# Designing a nanobody against excinuclease ABC subunit A

Target, excinuclease ABC subunit A: MIASYKDEDTERFAMGVRVRRFVPFERVALRKIRQLQVCASLDDLRVPPGNRLEALKGDRAGQYSISVNERYRVCFEWRQEMAWNVEIVDYHK

Starting nanobody, numbered sequentially along its chain: QVQLVESGGGLVQAGDSLRLSCAASGRTIDNAIVAWFRQAPGKEREFVAAIDALIGITYYADSVRGRFTISKDNAKNTVNLRMNSLKSEDTAIYYCAASFVFNLPLVRRPSGYQYWGQGTQVTVSS

A model of the two together, with the target as the first chain:
Amino acid sequence: MIASYKDEDTERFAMGVRVRRFVPFERVALRKIRQLQVCASLDDLRVPPGNRLEALKGDRAGQYSISVNERYRVCFEWRQEMAWNVEIVDYHK
Amino acid sequence: QVQLVESGGGLVQAGDSLRLSCAASGRTIDNAIVAWFRQAPGKEREFVAAIDALIGITYYADSVRGRFTISKDNAKNTVNLRMNSLKSEDTAIYYCAASFVFNLPLVRRPSGYQYWGQGTQVTVSS
Repeated sequence: MIASYKDEDTERFAMGVRVRRFVPFERVALRKIRQLQVCASLDDLRVPPGNRLEALKGDRAGQYSISVNERYRVCFEWRQEMAWNVEIVDYHK
Repeated sequence: QVQLVESGGGLVQAGDSLRLSCAASGRTIDNAIVAWFRQAPGKEREFVAAIDALIGITYYADSVRGRFTISKDNAKNTVNLRMNSLKSEDTAIYYCAASFVFNLPLVRRPSGYQYWGQGTQVTVSS
């Protein structure tokens, strides 16, 4: 389940509003958000393997991510069996 | 703007099966939560079943679990409710409802749904 969002774009997107910068990958991204909304545990997110569930390091230590595509990920903190500060992040530099 | 039209209702005997269809127009429902509710005379509208069309997860009221099956047909932009082993207690007007806003606590609640059909009558005689 999702307890909070880090930014307004991700929150509005999760609520069904089309967000222009997410349009190219919106179907996949919406599926990933929905998986976070319904999952009961962090381990549920290891399936499908394409999620590539990962504990992040460095500047994002304490966060996890699941893949949207080669460039974008959904990042979040996990506590109390919920996802916190959920954000769709451009992992491309 | 989404329009929902239910079909497939009718009069049947206890033990029979029926298949209800909910056809959507105006927008694809491939990322919607679609549900069936029912209302018997003198009772409040009650949850029957829902499908998260995006990820395929289904929800059922305890009273219909194992007897009813909700499914989607993306090619026809429809959601179907196959009702097996019908009982007189299943007699009601069945409503299709849809929402493009997902809220897990509200999946089983009428207030969780933005769009509603007109309903189709199902009558089960003993």

All structures and binding effects here are computed, not measured.

## Candidate 1

Q: Consider the binder replacements Y59->W in CDR2 and F102->L and L104->I in CDR3. The starting design has no reliable pose, so its contacts are unknown. Do they raise, lower, or preserve predicted binding?

A: They raise it greatly, and this becomes the template for further replacements. L102 packs against target R34 and Q37, with a backbone hydrogen bond to Q37. I104 rests on target M1 and V38, while W59 makes no consistent contact. The aliphatic pair may fit this surface better, though no replacement is tested alone.

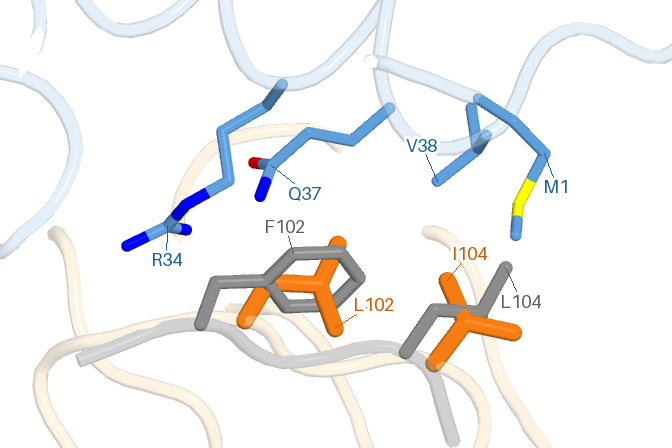
F102->L and L104->I near target M1, R34, Q37 and V38, with old side chains gray, new ones orange and target residues blue. Each close-up shows one of several predicted models, with close polar atoms joined by dashes; the description keeps to bonds found in a majority of the models.

## Candidate 2

Q: In CDR1, D30 forms a salt bridge with target R27, and N31 a backbone hydrogen bond with target R34. L54 in CDR2 lies against target L30, R31 and R34. Do D30->Q, N31->Y and L54->Y make the modelled association less stable?

A: Yes, much less. No reliable pose remains. Lost charge and added bulk could both contribute.

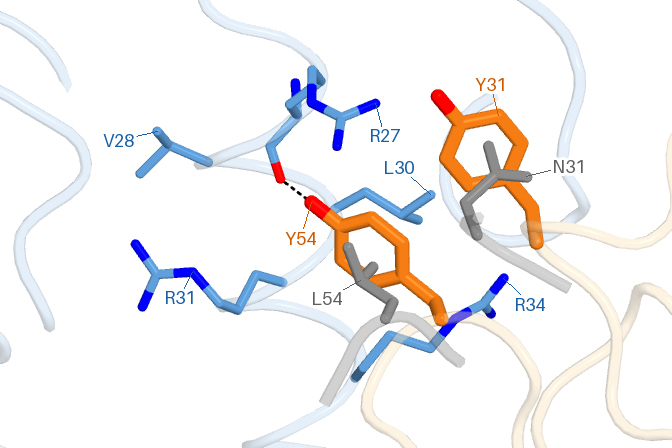
L54->Y and N31->Y near target R27, L30, R31 and R34.

## Candidate 3

Q: In CDR2, D52 forms a salt bridge with target R34, and I55 touches target R31, R34 and V38. L102 contacts target R34 and Q37. Do D52->K, I55->W and L102->Q improve predicted complementarity?

A: No, predicted binding worsens sharply, and the pose becomes uncertain. Lysine may repel the arginine that aspartate attracted, although the other replacements could matter as much.

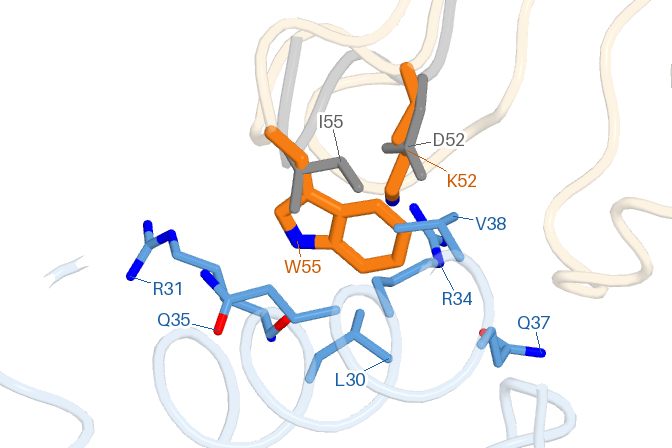
I55->W and D52->K overlaid on the template's pose, near target R31, R34 and V38.

## Candidate 4

Q: Does D30->Y, which removes the salt bridge to target R27, hurt or help predicted binding?

A: It hurts. Tyrosine lies against target R27, and L102 loses its backbone hydrogen bond to target Q37. Packing apparently cannot make up for the charge pair.

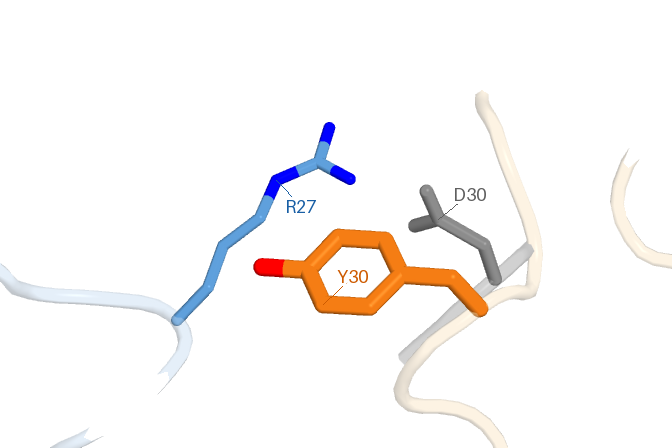
D30->Y beside target R27.

## Candidate 5

Q: What is the predicted effect of D30->Q alone, at the same position facing target R27?

A: Strongly negative. The model finds no dependable pose. Glutamine can form hydrogen bonds but is neutral, which suggests that polarity alone is insufficient here.

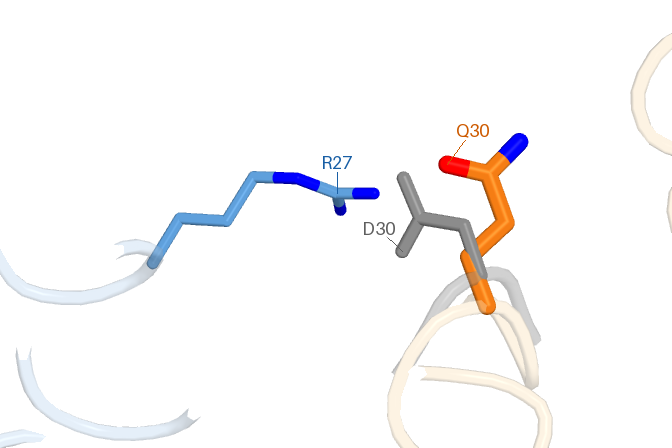
D30->Q beside target R27.

## Candidate 6

Q: Consider N31->Y, F100->R and L102->M. N31 hydrogen-bonds to target R34, F100 in CDR3 grazes it, and L102 packs against it and target Q37. Does predicted binding rise, fall, or hold?

A: It falls steeply, with no convincing pose. One possible cause is the added positive charge near target R34.

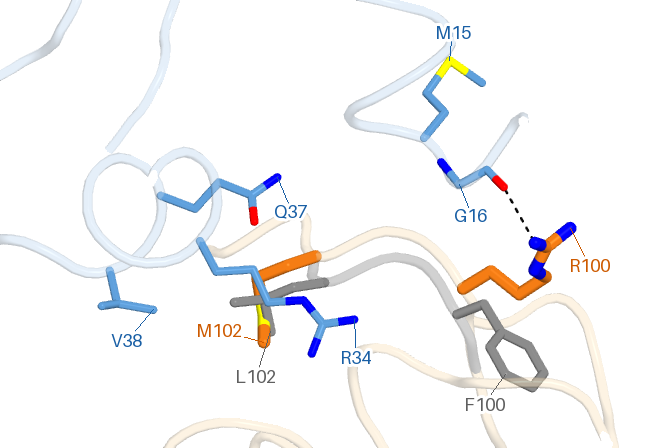
L102->M and F100->R near target M15, R34 and Q37.

## Candidate 7

Q: D52 packs against target R34 and pairs with its charge. Does D52->E make the modelled association less stable?

A: No, stability is about the same, and the template keeps D52. Glutamate makes both contacts, so the site seems to tolerate a longer acid.

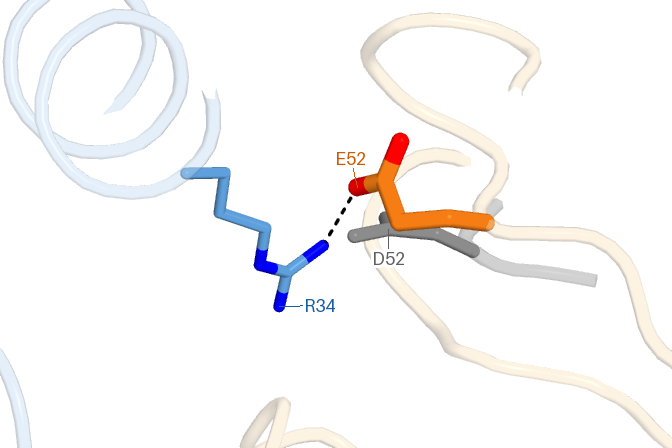
D52->E beside target R34.

## Candidate 8

Q: The binder's own R27, in CDR1, has no lasting target contact. D52 pairs with target R34, and I57 in CDR2 touches target V38. Do R27->T, D52->Q and I57->M improve predicted complementarity?

A: No, predicted binding is far worse, without a reliable pose. Since glutamate is tolerated at 52, the missing charge is a plausible but unisolated cause.

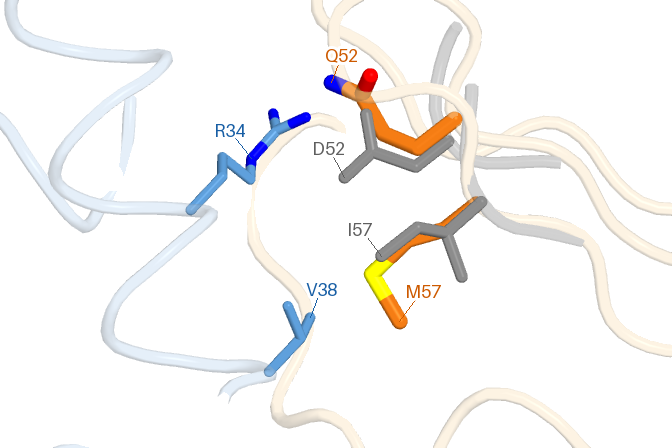
D52->Q and I57->M overlaid on the template's pose, near target R34 and V38.

## Candidate 9

Q: F100 brushes target R34, and L102 sits against target R34 and Q37. Do F100->Q and L102->F hurt or help predicted binding?

A: They hurt badly, leaving the pose unresolved. The starting design also has F102 and no clear pose, so a ring may fit poorly there, though Q100 could share the blame.

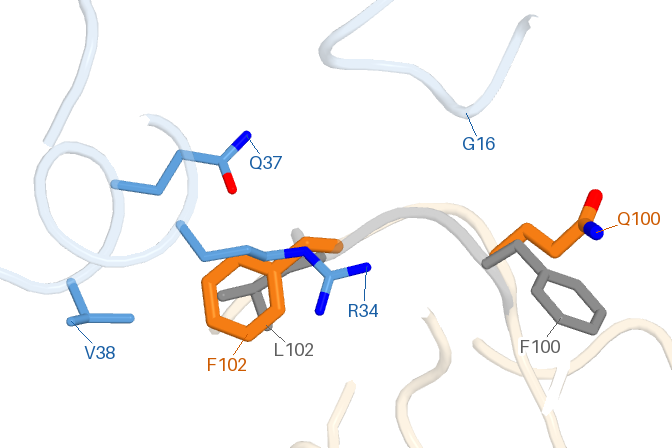
L102->F and F100->Q near target R34, Q37 and V38.

## Candidate 10

Q: N31 has a backbone hydrogen bond to target R34, which F100 touches lightly. What is the predicted effect of N31->R with F100->I?

A: Strongly negative. No trustworthy pose emerges. Arginine probably suits this arginine-rich surface poorly, and losing the phenylalanine ring may also matter.

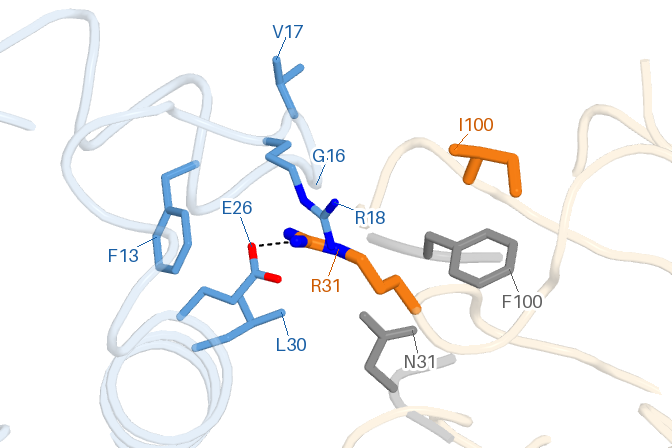
N31->R and F100->I near target F13, R18, E26 and L30.

## Candidate 11

Q: Consider D52->Y and L54->F. D52 pairs with target R34, and L54 packs against target L30, R31 and R34. Is predicted binding raised, lowered, or preserved?

A: It is greatly lowered, and the pose is no longer dependable. The rings remove a charge pair and may crowd the target helix.

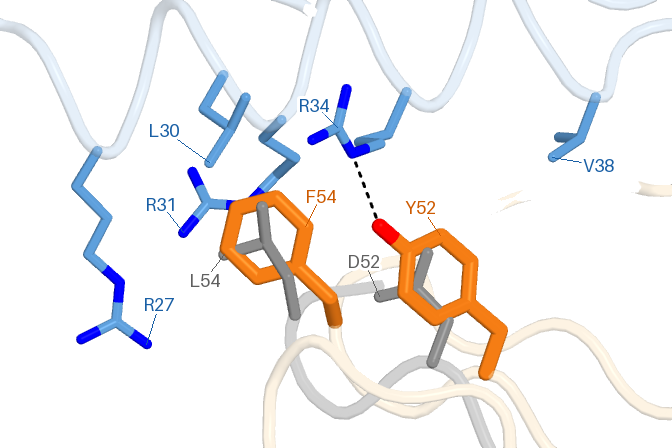
L54->F and D52->Y near target L30, R31 and R34.

## Candidate 12

Q: N31 contacts the target through a backbone hydrogen bond to R34. Does N31->E make the modelled association less stable?

A: No, it becomes more stable, and this is the new template. E31 keeps that bond, adds a salt bridge to target R27 and packs against target L30. Its charge and reach likely let it join D30 at the same arginine.

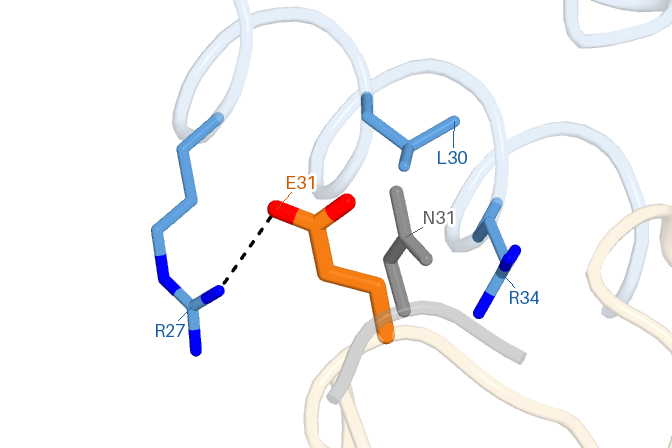
N31->E near target R27, L30 and R34.

## Candidate 13

Q: I55 rests on target R31, R34 and V38. Does I55->L improve predicted complementarity?

A: No, predicted binding worsens. Leucine touches target R34, Q35 and V38 but loses R31. The two residues are isomers, so the branch position probably matters.

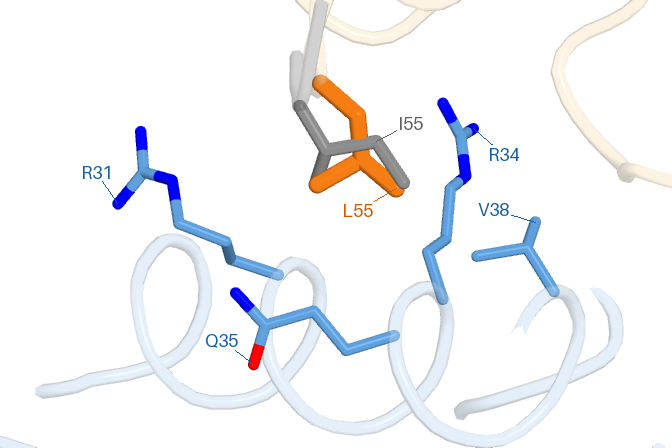
I55->L near target R31, R34, Q35 and V38.

## Candidate 14

Q: L54 now nestles among target R27, L30, R31 and R34. Does L54->W hurt or help predicted binding?

A: It hurts severely, and no reliable pose survives. This single replacement suggests that the space is too tight for a large ring, consistent with the tyrosine and phenylalanine candidates.

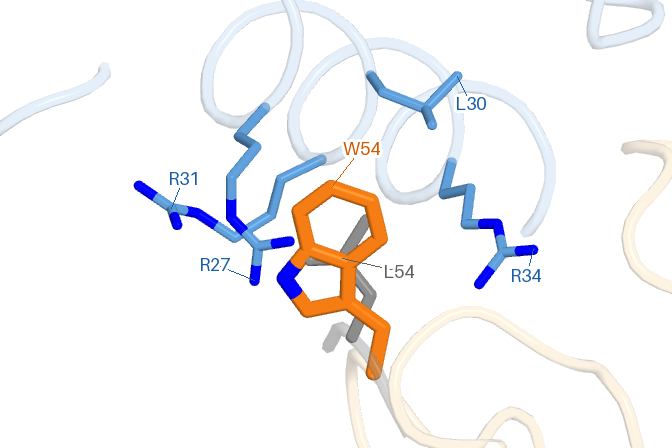
L54->W near target R27, L30, R31 and R34.

## Candidate 15

Q: E31 contacts target R27, L30 and R34, while L102 contacts target R34 and Q37. What is the predicted effect of E31->S with L102->I?

A: Strongly negative. S31 keeps only the backbone hydrogen bond to target R34. I102 still packs but loses its backbone bond to target Q37, and F100 loses one to target R34. These losses together probably explain the drop.

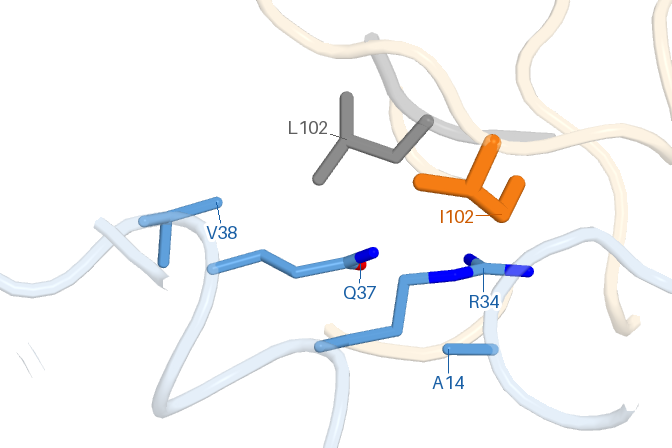
L102->I near target R34, Q37 and V38.

## Candidate 16

Q: Consider I57->V and Q114->N. I57 only skims target V38, and Q114 in CDR3 has no regular target contact. Do they raise, lower, or preserve predicted binding?

A: They raise it, and both enter the template. V57 still skims target V38 and N114 has no regular contact either, so the contacts do not explain the gain.

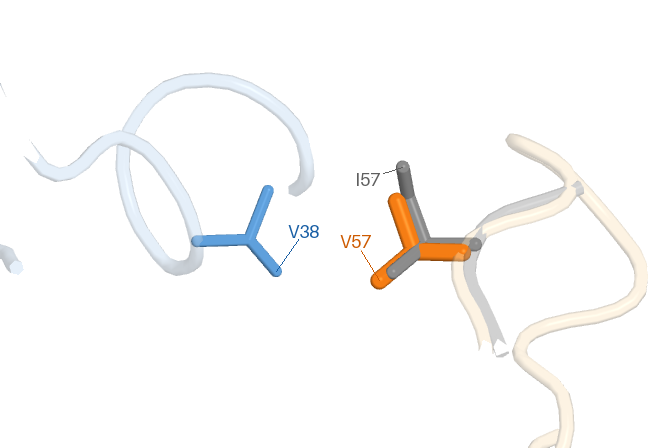
I57->V beside target V38.

## Candidate 17

Q: L102 packs against target R34 and Q37, with a backbone hydrogen bond to the latter. Does L102->Y make the modelled association less stable?

A: Yes, far less, and the pose becomes unreliable. The ring may be too bulky. Glutamine, methionine and isoleucine also appear only in poorer combinations, hinting that leucine's particular shape matters.

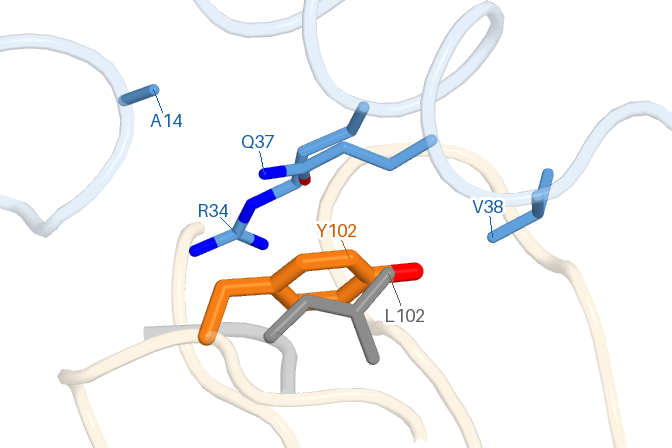
L102->Y near target A14, R34 and Q37.

## Candidate 18

Q: D30 and E31 both form salt bridges with target R27, and E31 also contacts target L30 and R34. Do D30->S and E31->N improve predicted complementarity?

A: No, predicted binding worsens. S30 hydrogen-bonds to target R27, and N31 retains just the backbone bond to target R34. Neutral contacts seem to be weaker substitutes for the acids.

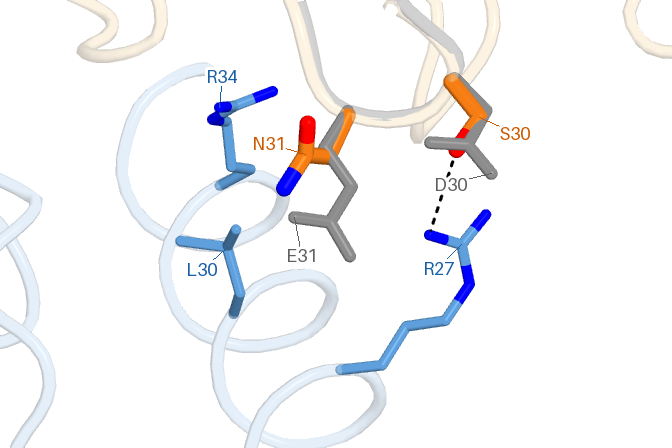
E31->N and D30->S near target R27, L30 and R34.

## Candidate 19

Q: D30 pairs with target R27, and L54 lies among target R27, L30, R31 and R34. Do D30->Y and L54->S hurt or help predicted binding?

A: They hurt greatly, leaving no credible pose. Y30 alone costs less in an earlier template, so serine may add to the loss by leaving leucine's space unfilled.

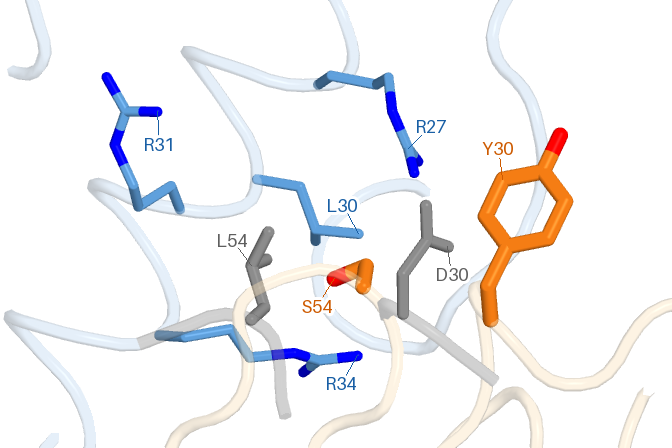
L54->S and D30->Y near target R27, L30, R31 and R34.

## What the predictions favor

Candidate 16 is the best overall, with a confidently modelled interface and far better predicted binding than the start. It carries N31->E, I57->V, Y59->W, F102->L, L104->I and Q114->N.

Final sequence: QVQLVESGGGLVQAGDSLRLSCAASGRTIDEAIVAWFRQAPGKEREFVAAIDALIGVTWYADSVRGRFTISKDNAKNTVNLRMNSLKSEDTAIYYCAASFVLNIPLVRRPSGYNYWGQGTQVTVSS

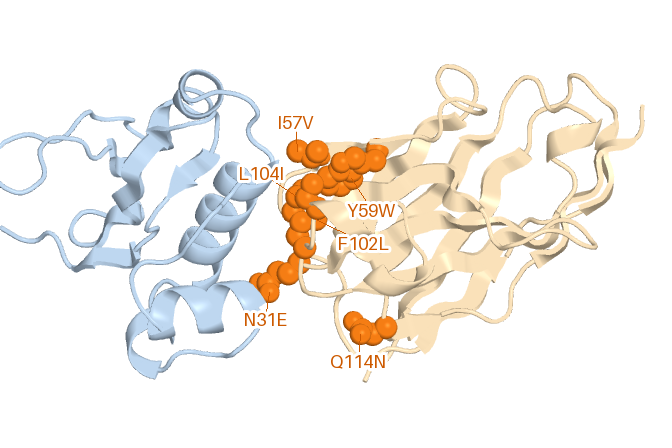
The final complex, with the target pale blue, the binder pale orange and side chains that differ from the start as orange spheres.

The predictions favor acids facing the target's helical arginines: binder D30 and E31 for target R27, and aspartate or glutamate at binder 52 for target R34.

They also favor closely fitted aliphatic side chains. Binder L54 sits among target R27, L30, R31 and R34, and I55 covers target R31, R34, Q35 and V38. L102 lies on target R34 and Q37, and I104 on target M1, Q37 and V38. Backbone hydrogen bonds link binder E31 and F100 to target R34, and L102 to target Q37. Binder W59 and V101 add packing on target V38 and M15, respectively.

The models argue against neutralizing the acids, putting rings at binder 54 or 102, or swapping I55 for leucine. Added positive charge near the target's arginines and replacements of F100 also look unfavorable, though both are tested only in combinations.